Side-chain changes in a minibinder against Protein THEM6

The target is Protein THEM6: MIYLLLASFFKPRLPIVKPENALVMRVLPNDLDINIHMNNGRYLTICDLSRVDMFIRTGLAKTMYKEGWIPVVSEHTMKYKKPLNPFQKYEVTMQITGWDEKSFHMIHTFLVNGKVMAEGTSFGCVLSKSGVIPPEKVMETVTRRLEAKNAGR

The starting minibinder is: MEEEAPEIFRRMARALKRNDDEEAQRLKDELDDLVDEMHENGMYEELEELPFRMMRIIKEEGVSLRKIIRVFLGQN

Here is the predicted structure of the unmutated complex.
Amino acid sequence: MIYLLLASFFKPRLPIVKPENALVMRVLPNDLDINIHMNNGRYLTICDLSRVDMFIRTGLAKTMYKEGWIPVVSEHTMKYKKPLNPFQKYEVTMQITGWDEKSFHMIHTFLVNGKVMAEGTSFGCVLSKSGVIPPEKVMETVTRRLEAKNAGR
Amino acid sequence: MEEEAPEIFRRMARALKRNDDEEAQRLKDELDDLVDEMHENGMYEELEELPFRMMRIIKEEGVSLRKIIRVFLGQN
């Protein structure tokens, strides 16, 4: 957990428009349920790790921290096609596909050797003390921050 | 270069522990420049090991992980 968080700060940056990332992971004993497969709820935790990696690498995490904004997941769905077994190496990919007036839209895919084992979608809102920050404003703010950084170089 | 990054990070951790935020920020900037150089030079194995080395340094120096994250997020 801590390794993944720290590692994100040292990976290559991601573009802010339709970013994609991937994490390579392994099913650990603490991930398992009573059926000796990856617990269905654990997939959501792994998706959270994907979001943190993407937010750090796109500049969204820094922007939200500086603005005092909090990201929250308002909706998440998962479709489980094939179970992940103990110690199985898998890849989880994530993409921000777009947004509406209130939420960012994200897709998640769990893969073993290129084969889809599970897939899902999530909707994320950005909150401030005053309420929901529209995704368009979030994008304007991060873009402005990134442009100012490049200009000051 | 690969030994330089952990050493800069250790100095940053020590600065944070003594609440020297200006020095910590300066060292974070140095670390960022060095990491960029490591990427340009294709030092991928060294970059993959860096978080493990940093975790060990955090434990050895007794610095708050929260302070480390704050510095990393506080940079432009």

All structures and binding outcomes described here are computed predictions, not measurements.

The first design is L31W+G74W. Binder Leu31, in helix 2, only grazes target Phe10, and Gly74, in a loop, brushes target Tyr65 and Lys66. The short version: predicted binding is much worse. The binder cannot be placed with confidence, so there are no new contacts to read. One or both tryptophans may simply be too bulky, and the starting design remains the running best.

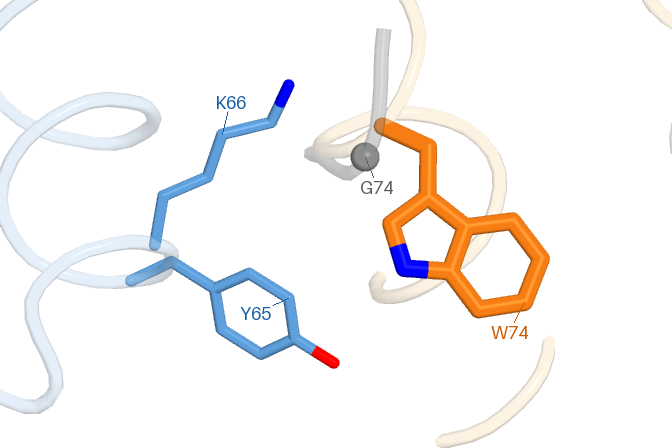
G74W beside target Tyr65 and Lys66, with the old side chain gray, the new one orange and target residues blue. Throughout, dashed lines are the polar contacts of just the one model drawn; a bond that most other predictions lack is treated as absent in the text.

In E48L+L65F, Glu48 of helix 3 starts with a backbone hydrogen bond to target Tyr3, and Leu65 of helix 4 rests against target Ile2. Modeling suggests that the binder loses affinity. No reliable pose emerges, leaving it open whether the lost charge or the larger ring is responsible, and the pair is dropped.

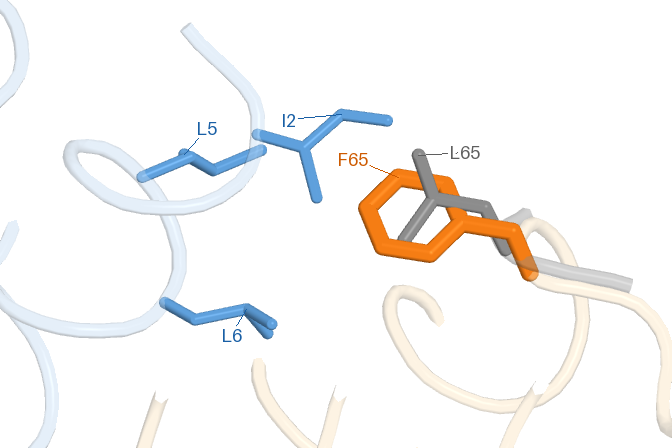
L65F with target Ile2, Leu5 and Leu6.

E48R+R70L reverses the charge of that same glutamate and replaces Arg70, a helix 4 residue that just reaches target Tyr65. Introducing the pair leaves predicted affinity about the same. Arg48 keeps the bond to target Tyr3, as a backbone interaction plausibly would, and Leu70 settles against target Tyr65. The added packing brings no evident net benefit, and neither change is kept.

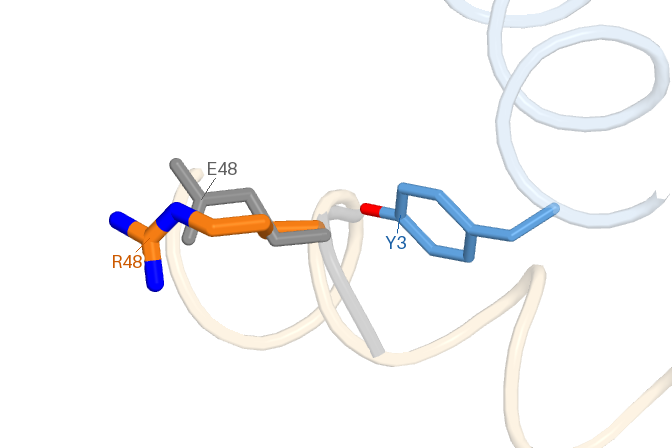
E48R next to target Tyr3.

F72H+L73F alters neighbors in helix 4. Phe72 lies against target Phe9 and Phe10, and Leu73 against target Phe9, Ala61 and Tyr65. Given these changes, the model expects diminished binding. It finds no convincing pose, and the pair is discarded. A polar histidine may be a poor partner for the target's phenyl rings, though extra bulk at position 73 could also contribute.

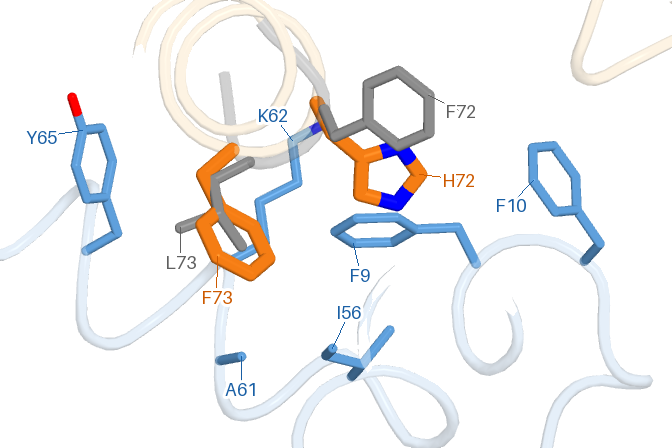
F72H+L73F among target Phe9, Phe10, Ile56, Ala61, Lys62 and Tyr65.

F52M+L73I swaps that leucine for its isomer and replaces Phe52, which sits in helix 3 against target Tyr3. Introduced into the running best, the pair produces essentially no net change in predicted binding. Met52 still meets target Tyr3, while Ile73 retains only target Tyr65. Binder Met55 picks up target Leu6, but Glu48 loses its bond to target Tyr3 and Ile69 leaves target Leu5. Gains and losses may roughly cancel, and the starting design stands.

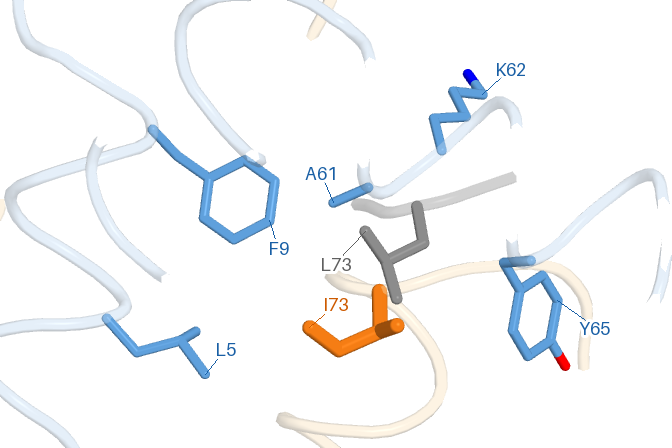
L73I with target Leu5, Phe9, Ala61, Lys62 and Tyr65.

L65N+I69T puts polar side chains into helix 4, where Leu65 touches target Ile2 and Ile69 touches target Leu5. In short, the prediction is better binding, and this becomes the running best. Asn65 and Thr69 keep the same partners, but contacts shift elsewhere. Binder Asp32 gains a salt bridge to target Lys62, and binder Met55 and Ile68 reach target Leu6 and Ile2, respectively. Binder His39 gives up its bond to the target Phe10 backbone and its contact with Pro12, and binder Glu48 its bond to target Tyr3. The benefit may come from this reseating, which cannot be assigned to either change alone.

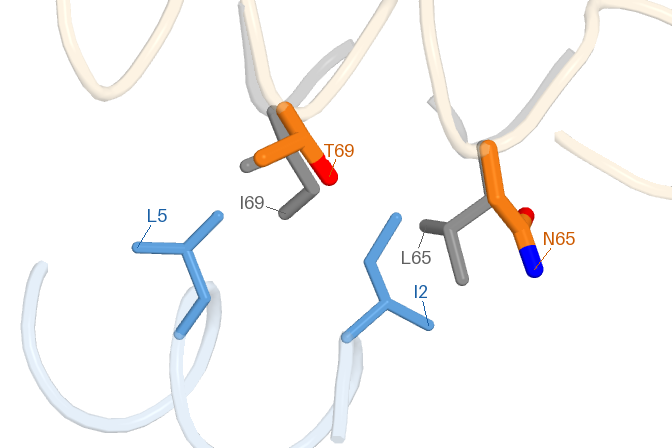
L65N+I69T with target Ile2 and Leu5, the old binder superimposed on the new pose.

Next is L31F+F72Y. In the running best, Leu31 skims target Phe9, while Phe72 nestles among target Leu5, Leu6 and Phe9. Modeling suggests a large loss of affinity, and the pair is dropped. With no dependable pose, the cause is conjecture: a hydroxyl may be costly in that greasy patch, and another ring near target Phe9 may crowd it.

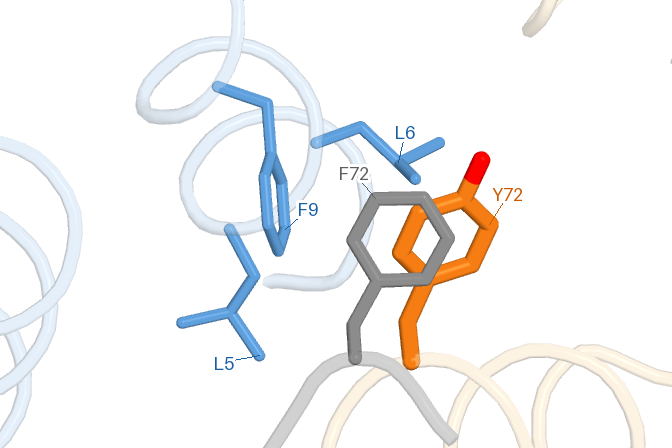
F72Y against target Leu5, Leu6 and Phe9.

D29Y+H39E changes helix 2, where Asp29 forms a salt bridge with target Lys66, and His39 hydrogen-bonds to the backbone of target Lys11 and leans on Arg13. Introducing them sharply decreases predicted affinity. The complex is no longer well defined, and neither is kept. Tyrosine cannot make the salt bridge, and glutamate lacks histidine's ring and hydrogen-bond donor, so either could be responsible.

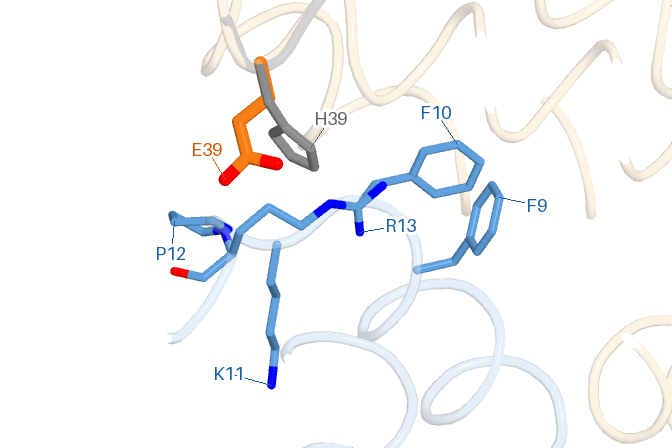
H39E, overlaid on the earlier design's pose, with target Phe9, Phe10, Lys11, Pro12 and Arg13.

In E37M+P51L, Glu37 of helix 2 has no consistent target partner, whereas Pro51 of helix 3 is tucked among target Tyr3, Leu6, Ala7 and Phe10. Given this pair, the model expects greatly diminished binding. It offers no trustworthy pose, and the running best stands. The proline change is the likelier culprit, since leucine needs more room, but the two are not tested separately.

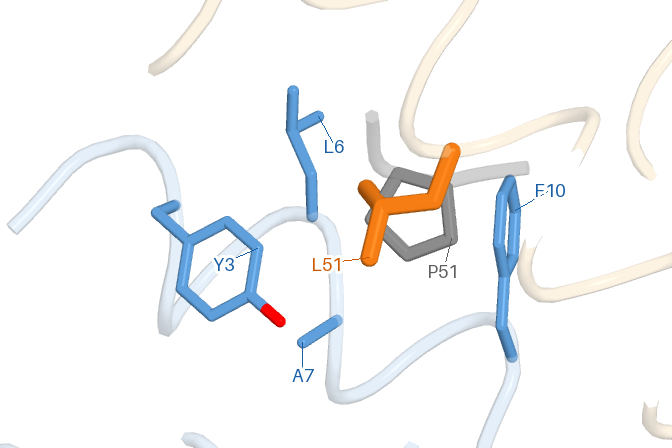
P51L surrounded by target Tyr3, Leu6, Ala7 and Phe10.

F72Y+L73M returns to helix 4, with Phe72 on target Leu5, Leu6 and Phe9, and Leu73 now on target Leu5. Made in the running best, the pair produces a loss in predicted binding and is set aside. Tyr72 keeps the same partners, Met73 adds target Val52, and binder His39 regains its bond to the target Phe10 backbone, while binder Leu47 loses Phe10. These contacts do not readily explain the loss, though burying the hydroxyl might.

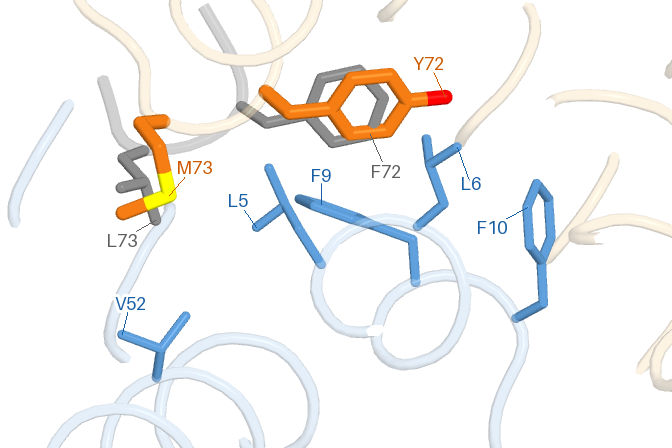
F72Y+L73M with target Leu5, Leu6, Phe9, Phe10 and Val52.

Q25E+L50A changes Gln25 in helix 2, which rests on target Tyr65, and Leu50 in helix 3, which rests on target Phe10. The short version: better predicted binding, and both changes are carried forward. Glu25 adds a hydrogen bond to target Tyr65, and Ala50 still touches target Phe10. Binder Asp29 gains a salt bridge to target Lys62, His39 bonds to the target Phe10 backbone, and the binder's own Phe9 meets target Leu6. A carboxylate probably suits this lysine-rich surface, and alanine may permit a closer approach.

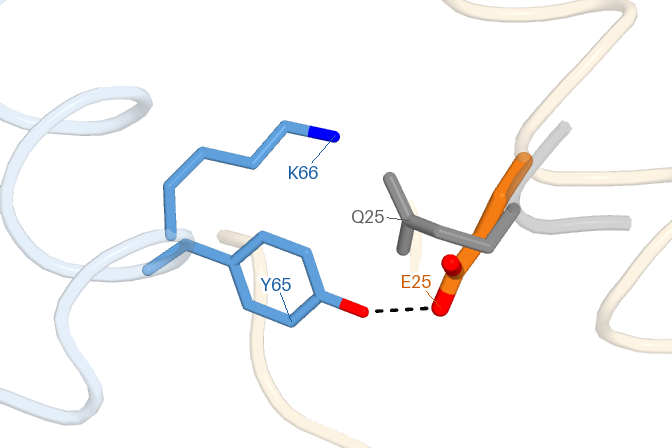
Q25E beside target Tyr65 and Lys66.

K28L+D33L removes opposite charges from helix 2, where Lys28 lies against target Phe9 and Asp33 hardly reaches target Lys149. Introducing the leucines increases predicted affinity, giving a new running best. Leu28 stays on target Phe9, and Leu33 lies along target Lys149. Binder Asp32 trades its salt bridge with target Lys62 for one with Lys149, and binder Leu73 reaches target Val52. Leucine plausibly suits both a phenyl ring and a lysine's aliphatic stem, though either change could carry the gain.

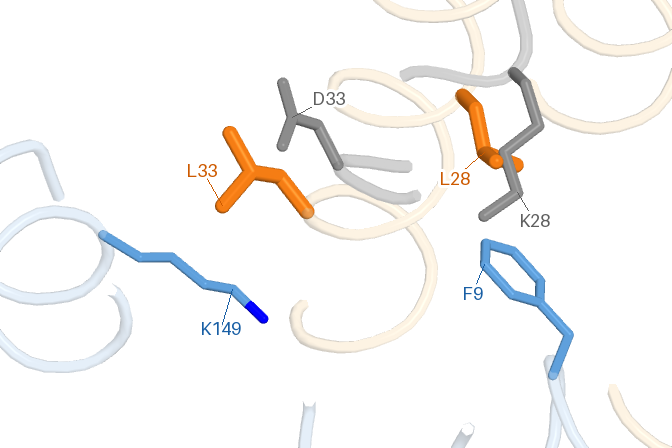
K28L+D33L with target Phe9 and Lys149.

D29Y+H39L comes next. Asp29 now bridges to target Lys62 and Lys66, while His39 bonds to the backbone of target Phe10 and Lys11 and presses against Lys11 and Pro12. Here the model expects much weaker binding, and the pair is rejected. No credible pose results, perhaps because tyrosine has no charge for the lysines and the leucine side chain cannot hydrogen-bond.

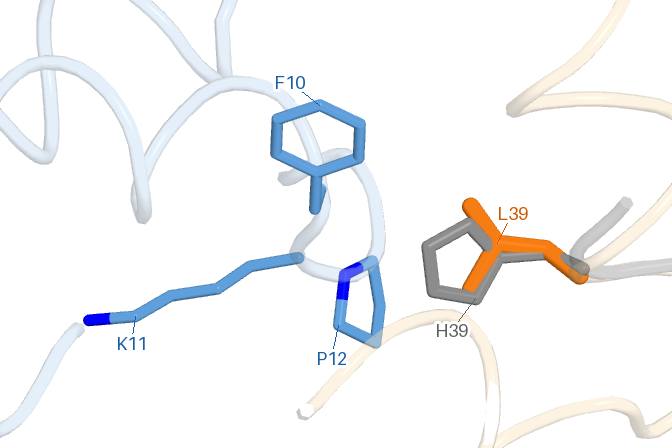
H39L near target Phe10, Lys11 and Pro12.

In L31F+E40T, both in helix 2, Leu31 starts against target Phe9 and Glu40 in a salt bridge with target Arg153. Introduced into the running best, they produce a loss in computed binding and are not kept. Phe31 touches target Phe9 and Phe10, but Thr40 has no stable partner. Binder Leu28 moves from target Phe9 to Lys62 and Tyr65, and binder Glu25 loses its hydrogen bond to target Tyr65 and salt bridge to Lys66. The lost polar interactions seem to outweigh the new packing.

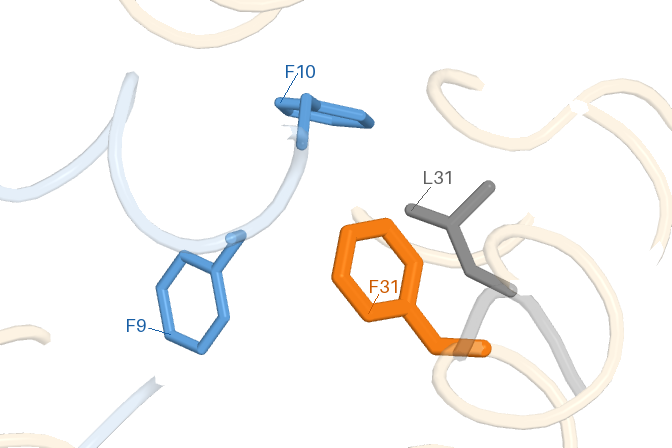
L31F with target Phe9 and Phe10.

H39L+F72H replaces both the histidine that holds the target backbone at Phe10 and Lys11 and the ring that covers target Leu5, Leu6 and Phe9. In brief, predicted binding is far worse. The binder finds no settled position, and the running best stands. The chemistry looks mismatched at both sites, with a hydrocarbon facing backbone polar groups and a polar ring facing hydrocarbons.

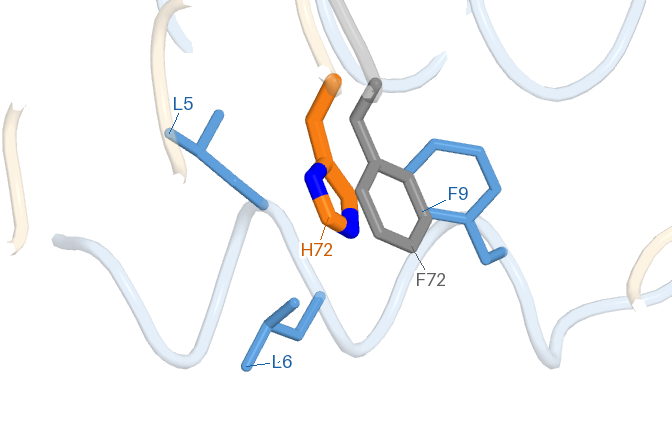
F72H alongside target Leu5, Leu6 and Phe9.

D29W+F52I replaces the aspartate paired with target Lys62 and Lys66, and the helix 3 ring on target Tyr3. Modeling suggests that the binder loses affinity, so neither change stays. Trp29 rests on target Lys149 without the salt bridges, and Ile52 scarcely reaches target Tyr3. Binder Phe72 and Leu73 also lose target Leu5 and Val52, respectively. Lost charge pairing and looser packing may both contribute.

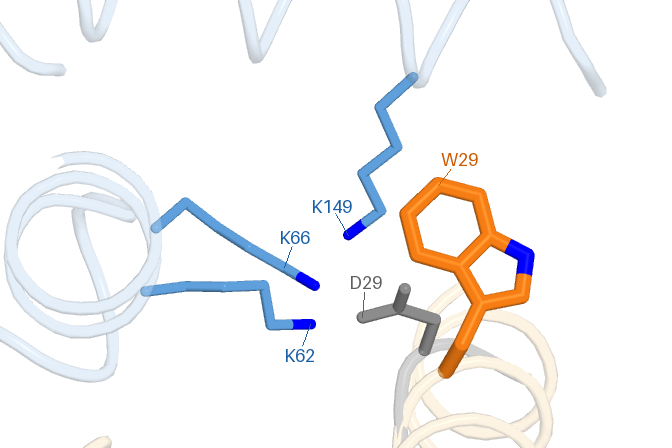
D29W with target Lys62, Lys66 and Lys149.

E40H+F72Y alters the glutamate paired with target Arg153, along with Phe72 on target Leu5, Leu6 and Phe9. Introducing them greatly decreases predicted affinity, and they are dropped. His40 makes no lasting target contact, while Tyr72 keeps its neighbors. The missing salt bridge is the visible loss, and the hydroxyl may add a desolvation cost that contacts would not show.

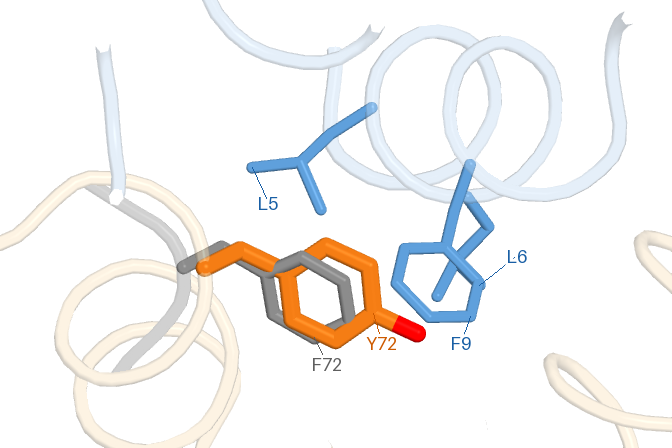
F72Y facing target Leu5, Leu6 and Phe9.

H39Q+T69I replaces the histidine lying along target Phe10, Lys11 and Pro12, and restores isoleucine where Thr69 touches target Leu5. Given these changes, the model expects greatly diminished binding, and the running best stands. Gln39 keeps only the bond to the target Lys11 backbone, and Ile69 moves to target Ile2. Binder Leu28 and Leu31 leave target Phe9, binder Phe9 and Leu31 shift onto target Phe10, and binder Asp36 pairs with target Arg153. This suggests a less favorable seating, which either change might cause.

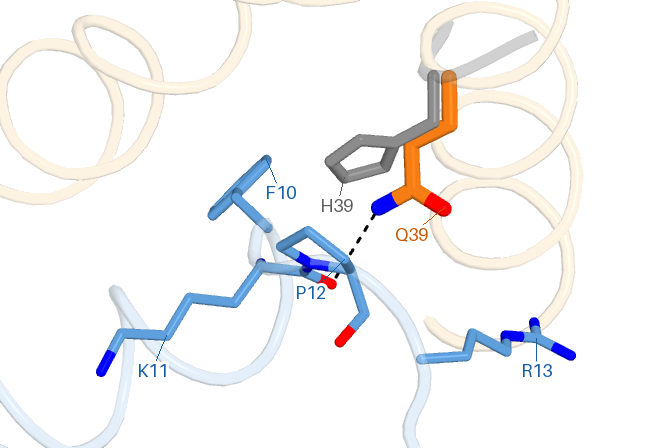
H39Q with target Phe10, Lys11, Pro12 and Arg13.

The best design overall carries Q25E+K28L+D33L+L50A+L65N+I69T and is predicted to bind far better than the start, with a confidently modeled interface. Its sequence is: MEEEAPEIFRRMARALKRNDDEEAERLLDELDLLVDEMHENGMYEELEEAPFRMMRIIKEEGVSNRKITRVFLGQN

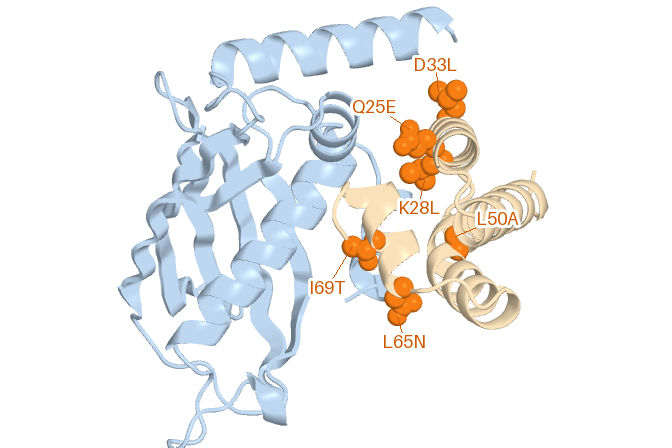
The whole final complex, with the target pale blue, the binder pale orange and side chains that differ from the start as orange spheres.

The predictions favor a close, mostly hydrophobic fit around the target helix running from Ile2 to Phe10. On the binder, that means Pro51 and Phe72, supported by Leu28, Leu31, Val35, Phe52, Met54, Met55 and Leu73. More hydrophobic bulk is not automatically favored: Ala50, Asn65 and Thr69 all arrive in designs with improved predicted binding.

Beside that patch, the predictions favor acids along binder helix 2, facing the target's basic residues. Glu25 pairs with target Lys66 and hydrogen-bonds to Tyr65, Asp29 pairs with target Lys62 and Lys66, Asp32 and Asp36 with target Arg13 and Lys149, and Glu40 with target Arg153. Binder position 33 is an exception, where leucine lies against target Lys149. Histidine is favored at binder position 39, where it both hydrogen-bonds and packs as the target helix turns into a loop.

The predictions disfavor designs with aromatic residues at binder positions 29 or 31, polar rings at 72, or replacements for His39, Glu40 or Pro51. Every change comes paired with another, so these preferences are inferences, firmest at binder positions 39 and 72, where several different pairings point the same way.